User: The target is a PBP domain-containing protein from Hydrocarboniphaga, with this sequence: MLAVAVGLSVLLPSSLRAQTDAQPLLIVVSADNNDAPSADEVAQIFKRRKLFWSNGARIQPVNLPADHPLRQHFARTLLHLSPEAQEEYWNEQYFHGVLPPHVLASEAAVRRFVGDTRAGIGYLSACEAGAHLRVILQVRPDGHLEAPGDLPDCR

The starting design is an 84-residue minibinder: MAETIKELKKGLEKVKKQPFEPKYLPFIANLEKAIEALAKGDLETALRYYSAAESSVSPEEAQKASPRLFELFIAFSVALYQAL

Where does it sit?

Advisor: Against a target helix carrying Arg112, Phe113 and Asp116, a strand carrying Gln60, and neighboring loops. The binder's fifth helix makes most of the contact. All structures and binding outcomes here are computed predictions, not measurements.

User: Binder Ile74, in that fifth helix, rests against target Gln60. Does Ile74 to Val weaken the interaction?

Advisor: Yes, it weakens the predicted interaction. The mutant has no reliable placement on the target. Valine is one carbon smaller and may fill the space less well.

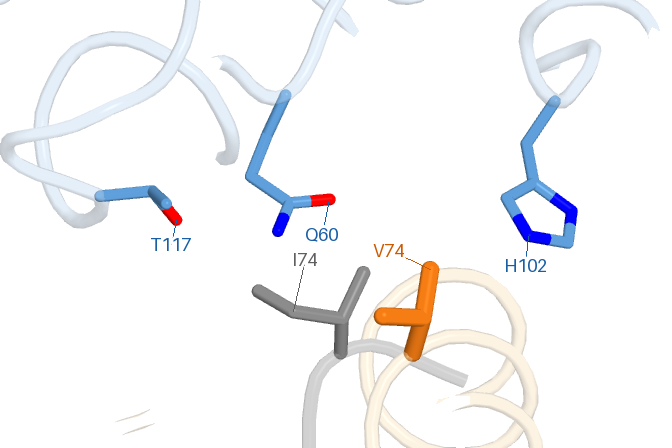
Ile74 to Val, with the old side chain gray, the new one orange, and target Gln60, His102 and Thr117 blue. Dashes in these pictures mark polar contacts in a single prediction; only those that persist from model to model count as bonds in the text.

User: Binder Gln82 touches target Leu104 and hydrogen-bonds to the Ala105 backbone. Binder Leu84 grazes target Arg112, while Lys10 and Thr45 make no lasting contact. What's the outcome of Lys10 to Glu, Thr45 to Glu, Gln82 to Asn and Leu84 to Gln?

Advisor: A large reduction in predicted binding. The pose is uncertain, and no single mutation can be blamed.

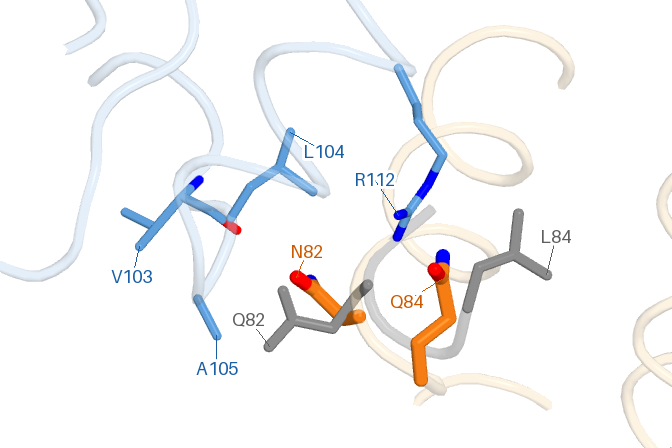
Gln82 to Asn and Leu84 to Gln, overlaid on the earlier pose near target Leu104, Ala105 and Arg112.

User: Binder Val78 meets target His102 and Phe113. Binder Tyr81 lies against target Arg112 and Phe113 and hydrogen-bonds to Asp116, which binder Glu54 brushes. Is binding enhanced by Glu54 to Val, Ile74 to Thr, Val78 to Asp and Tyr81 to Val?

Advisor: No, predicted binding is greatly diminished. No clear pose emerges. Losing a ring and placing a charge beside target Phe113 could both spoil nonpolar packing.

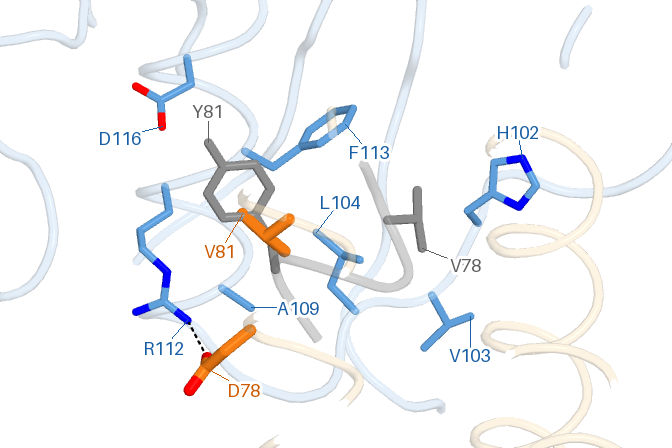
Tyr81 to Val and Val78 to Asp, near target His102, Phe113 and Asp116.

User: Would Ala29 to Arg, Leu38 to Tyr, Ala39 to Asp and Ile74 to Leu help or hurt? The first three sit in the binder's second helix, without stable target contact.

Advisor: Hurt, badly, in the prediction. The binder's placement becomes doubtful. Leucine's different branching may fit poorly by target Gln60, or the other mutations may disturb the fold.

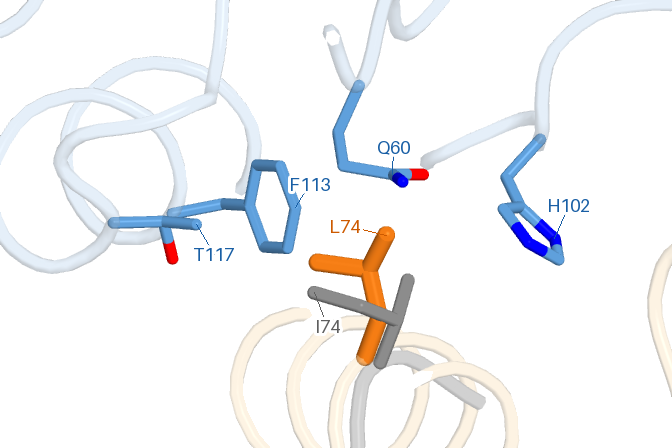
Ile74 to Leu, overlaid on the earlier pose near target Gln60, His102 and Phe113.

User: Leu84 ends the binder, just reaching target Arg112. How does Leu84 to Glu look?

Advisor: Poor; predicted binding deteriorates. An acid near arginine might seem attractive, but there is no dependable pose to show a pairing or explain the loss.

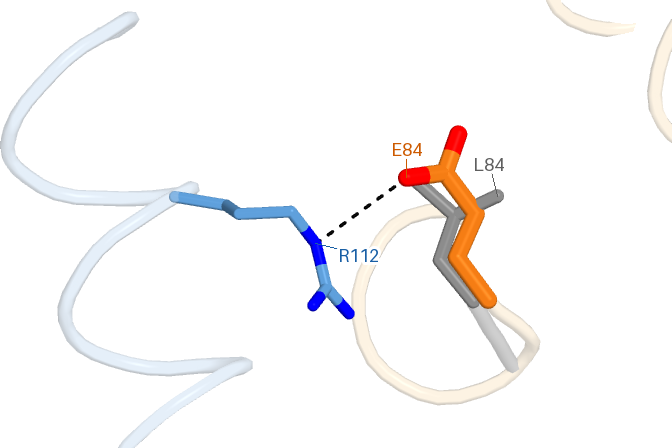
Leu84 to Glu, beside target Arg112.

User: Binder Phe70 leans on target Arg58 and Gln60, while its neighbors Glu71 and Leu72 have no regular target partner. Determine whether binding rises after Phe70 to Tyr, Glu71 to Arg, Leu72 to Val and Gln82 to Leu.

Advisor: No, it is predicted to fall sharply, with no settled pose. One possible cause is that leucine's side chain cannot hydrogen-bond to the target's Ala105 backbone.

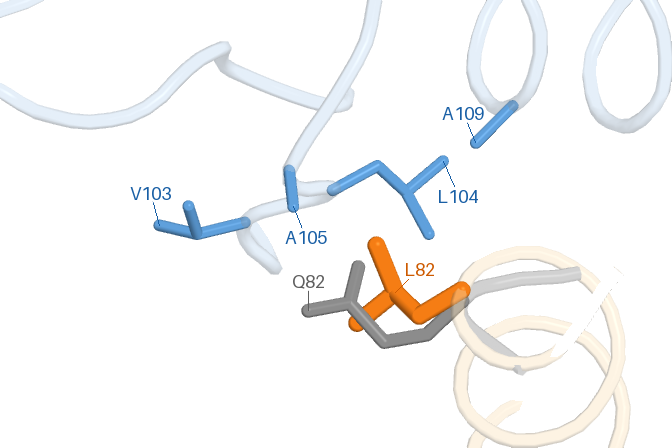
Gln82 to Leu, overlaid on the earlier pose near target Val103, Leu104 and Ala105.

User: Back at the binder's tip by target Arg112, does Leu84 to Asp weaken the interaction?

Advisor: Yes, the modelled interaction weakens greatly, and the placement is unreliable. Leucine's marginal contact doesn't account for so large an effect.

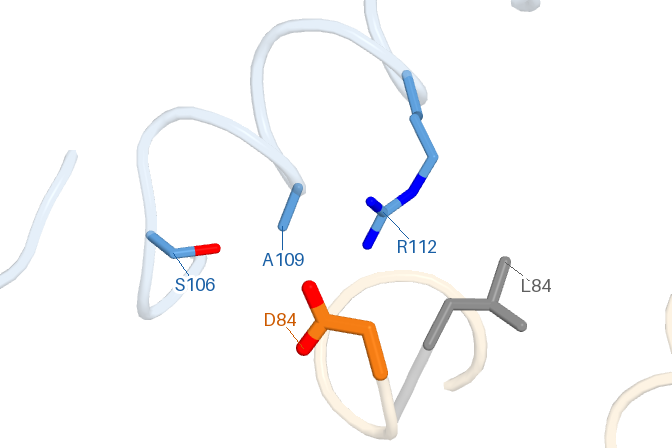
Leu84 to Asp, overlaid on the earlier pose near target Ser106, Ala109 and Arg112.

User: Glu54, in the binder's third helix, only skims target Asp116. What's the outcome of Glu54 to Asn?

Advisor: No meaningful shift in predicted binding. Asn54 hydrogen-bonds to the target's Asp116 backbone, but that bond and the removal of a negative charge apparently aren't enough. The start remains the working design.

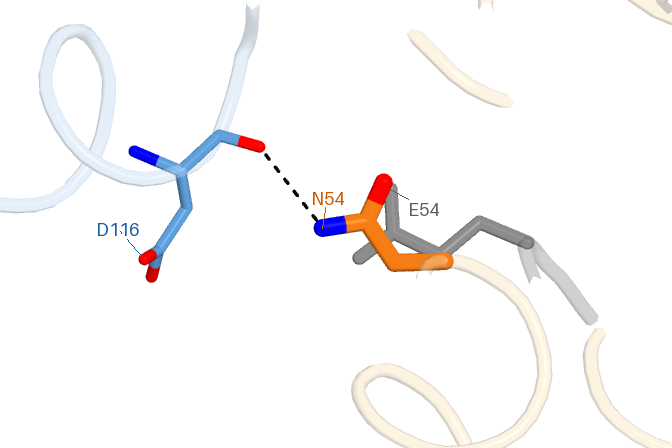
Glu54 to Asn, beside target Asp116.

User: Binder Glu60, in the fourth helix, lightly touches target Ala57, Arg118 and Ala119. Is binding enhanced by Glu54 to Asp, Glu60 to Asn, Phe70 to Val and Tyr81 to Glu?

Advisor: No, computed binding is much diminished, leaving the pose unresolved. Stripping the aromatic rings from binder positions 70 and 81 plausibly costs packing.

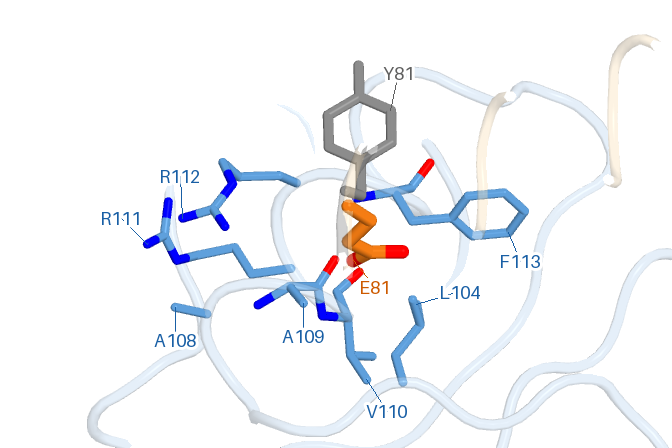
Tyr81 to Glu, overlaid on the earlier pose near target Ala109, Arg112 and Phe113.

User: Binder Ser77, like Val78, sits against target Phe113. Would Ile74 to Gln, Ser77 to Phe, Val78 to Met and Gln82 to Val help or hurt?

Advisor: Hurt, by a wide predicted margin. No trustworthy pose remains. Larger side chains may crowd target Phe113, and valine lacks the amide that bonds to the target loop.

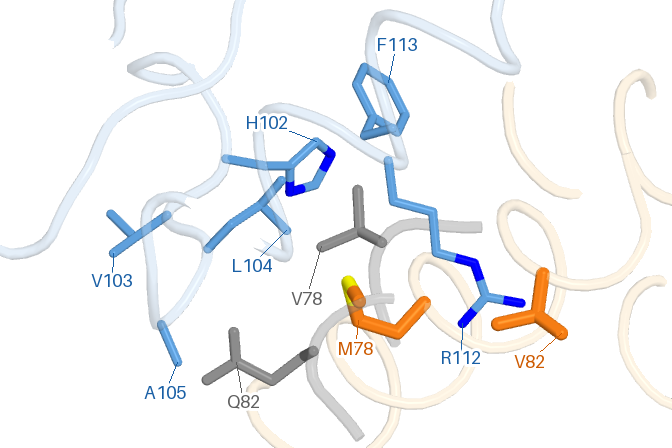
Val78 to Met and Gln82 to Val, near target His102, Leu104, Ala105 and Phe113.

User: How does Tyr81 to Glu look alone, given the tyrosine's contacts with target Arg112, Phe113 and Asp116?

Advisor: Very poor; predicted binding deteriorates steeply, and the binder has no convincing placement. This isolates position 81. Glutamate probably sacrifices the ring's packing while bringing a like charge toward target Asp116.

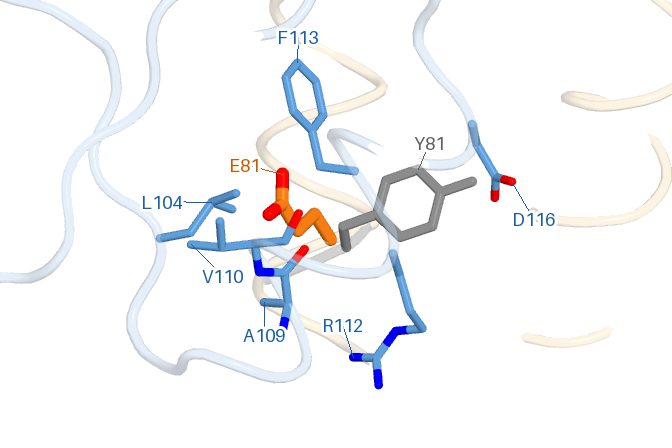
Tyr81 to Glu, overlaid on the earlier pose near target Arg112, Phe113 and Asp116.

User: Determine whether binding rises after Glu54 to Lys, replacing the acid that grazes target Asp116.

Advisor: Yes, predicted binding rises greatly, and this becomes the working design. Lys54 hydrogen-bonds to the target's Asp116 backbone, and binder Glu71 gains a salt bridge with target Arg58. Asparagine bonds to that backbone without benefit, so lysine's positive charge or longer reach probably matters.

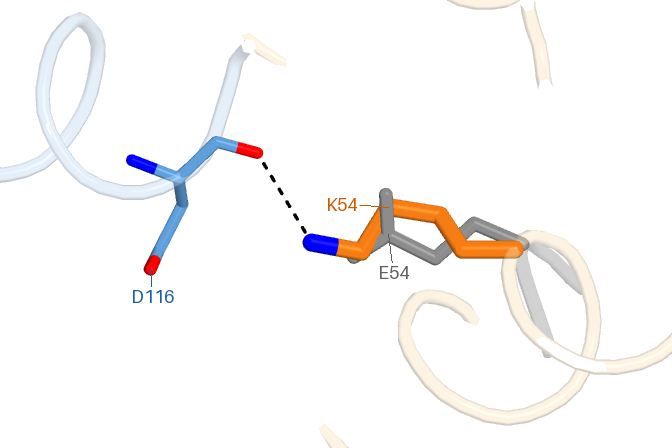
Glu54 to Lys, beside target Asp116.

User: With binder Lys54 bonded to that backbone, does Lys54 to Ala weaken the interaction?

Advisor: Yes, the predicted interaction is far weaker. Ala54 keeps no consistent target contact, and binder Phe70 loses touch with target Arg58. Merely being rid of glutamate seems insufficient.

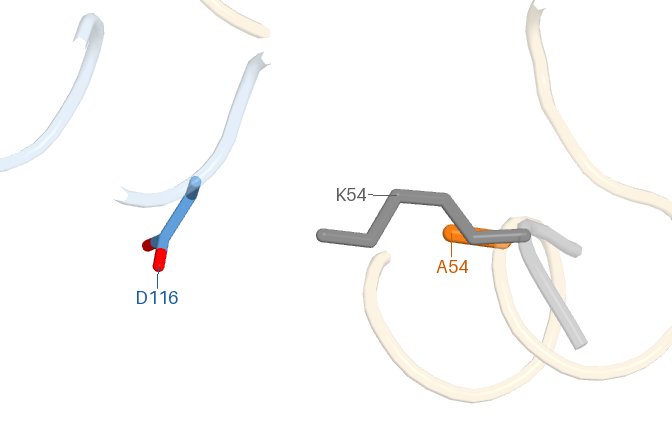
Lys54 to Ala, beside target Asp116.

User: Binder Tyr81 now also makes a backbone hydrogen bond with target Arg112. What's the outcome of Phe70 to Gln, Ser77 to Ala, Tyr81 to Thr and Gln82 to Leu, all on the contact face?

Advisor: A large predicted reduction, with an uncertain pose. Losing aromatic packing and hydrogen-bonding groups together probably outweighs what binder Lys54 provides.

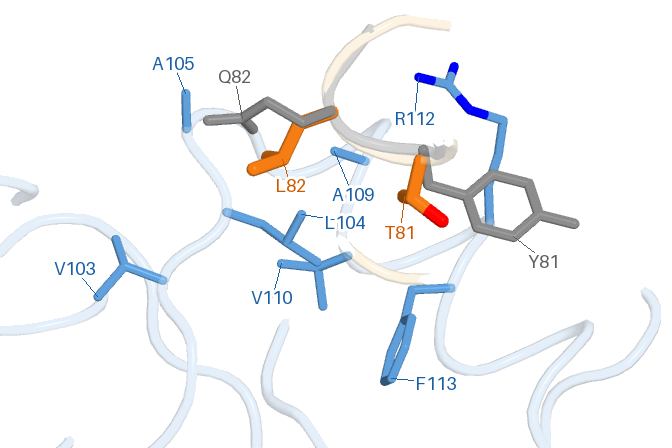
Tyr81 to Thr and Gln82 to Leu, overlaid on the earlier pose near target Leu104, Ala105, Arg112 and Phe113.

User: Binder Gln82 still lies against target Leu104 and Ala105, bonding to the latter's backbone. Is binding enhanced by Gln82 to Asn alone?

Advisor: Yes, predicted binding is enhanced, and Asn82 joins Lys54 in the working design. It hydrogen-bonds to the backbones of target Val103 and Ala105 and still touches Leu104. Binder Ile74 gains target Phe113 and binder Tyr81 gains target Ala109, though binder Phe70 leaves target Arg58.

The shorter amide may let the helix sit closer. The earlier mutant containing Asn82 has three other mutations and lacks Lys54, so it says little about asparagine itself.

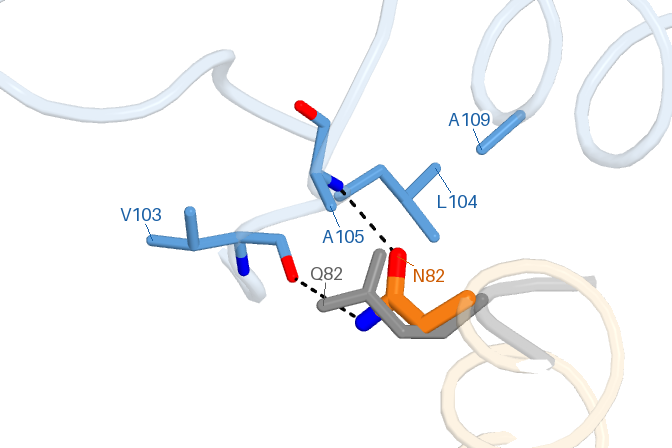
Gln82 to Asn, near target Val103, Leu104 and Ala105.

User: Given those backbone bonds to target Val103 and Ala105, would Asn82 to Glu help or hurt?

Advisor: Hurt, according to the prediction. Glu82 keeps the bond to target Ala105 but not Val103, and the added packing by binder Ile74 and Tyr81 disappears. Glutamate has glutamine's length and makes the same contacts, suggesting that the shorter amide fits this loop better.

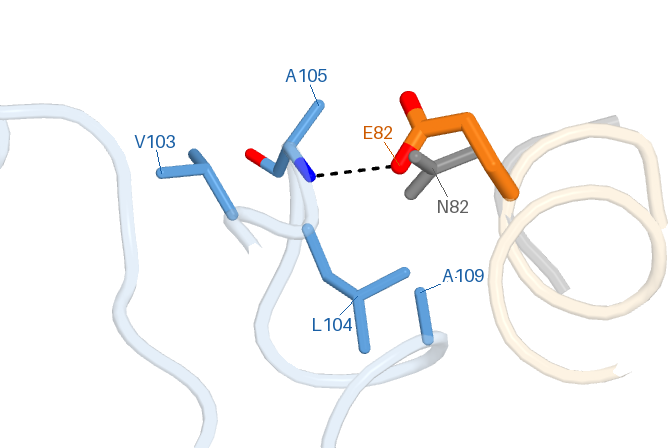
Asn82 to Glu, near target Val103, Leu104 and Ala105.

User: Binder Tyr50, in the third helix, brushes target Asp116 and Thr117, and binder Glu60 now rests on target Arg118. How do Tyr50 to His, Glu60 to Gln, Ile74 to Thr and Tyr81 to Arg look?

Advisor: Very poor; computed binding drops heavily, with no credible pose. Binder Ile74 and Tyr81 both cover target Phe113, so their more polar replacements are plausible causes.

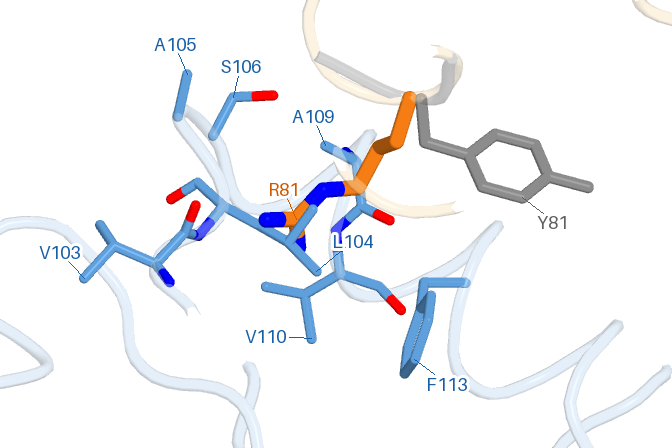
Tyr81 to Arg, overlaid on the earlier pose near target Leu104, Ala109 and Phe113.

User: Binder Val15 has no stable target contact, Ala75 grazes target His102, and Leu84 now rests against target Arg112. Determine whether binding rises after Val15 to Leu, Tyr50 to Arg, Ala75 to Lys and Leu84 to Glu.

Advisor: Yes, predicted binding rises, and all four enter the working design. Arg50 lies against target Asp116 and hydrogen-bonds to its backbone and to target Thr117. Binder Ile74 gains target His102. Leu15 and Lys75 make no lasting contact, and Glu84 only skims target Ser106, Ala108 and Ala109.

Arg50 offers a plausible explanation, but this mutant doesn't isolate it. Glu84, unfavorable alone in the starting design, may be tolerated here or simply outweighed.

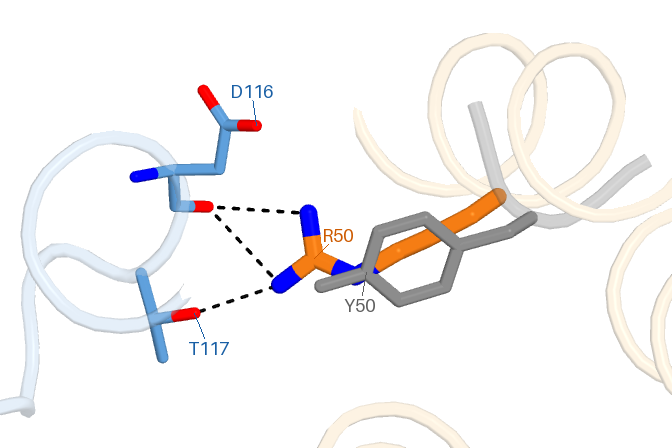
Tyr50 to Arg, near target Asp116 and Thr117.

User: With binder Arg50 holding target Asp116 and Thr117, does Arg50 to Phe weaken the interaction?

Advisor: Yes, it weakens the modelled interaction. Phe50 finds no steady partner, and binder Lys54 loses its backbone bond. Binder Glu60 and Ile74 also part from target Ala57 and His102, respectively. This suggests that position 50 benefits from a positive hydrogen-bond donor more than from a ring.

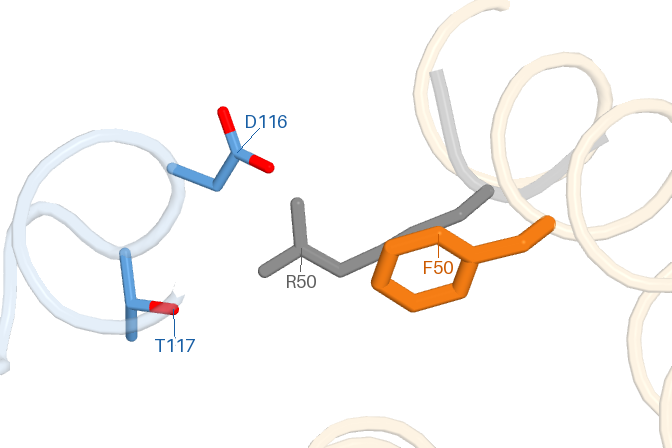
Arg50 to Phe, near target Asp116 and Thr117.

User: Which design is best overall?

Advisor: The one carrying Val15 to Leu, Tyr50 to Arg, Glu54 to Lys, Ala75 to Lys, Gln82 to Asn and Leu84 to Glu. It is predicted to bind far better than the start, with a confidently modelled interface.

Its sequence is: MAETIKELKKGLEKLKKQPFEPKYLPFIANLEKAIEALAKGDLETALRYRSAAKSSVSPEEAQKASPRLFELFIKFSVALYNAE

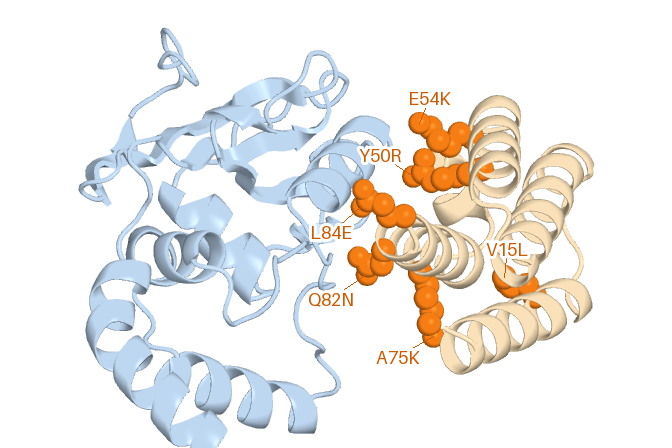
The final complex, with the target pale blue, the binder pale orange, and side chains that differ from the start as orange spheres.

User: What does this target want from a binder?

Advisor: The predictions favor a closely fitting helix face over target Phe113. That means nonpolar Ile74 and Val78 and small Ser77 on the binder, plus Tyr81, whose ring supplies packing while it hydrogen-bonds to target Asp116. Alongside, binder Phe70 covers target Gln60, and binder Gln63 bonds to the backbones of target Gly56 and Arg58. Of these binder positions, only 74 and 81 are tested singly.

Around that face, they favor polar side chains that reach the target's backbone: a short amide, Asn82, for target Val103 and Ala105, and long, positive Arg50 and Lys54 around target Asp116.

They disfavor an acid at binder position 81 or 82, valine at 74, phenylalanine at 50, and giving up lysine at 54. Acids at 84 warrant caution, as does replacing several contact residues of the fifth helix at once.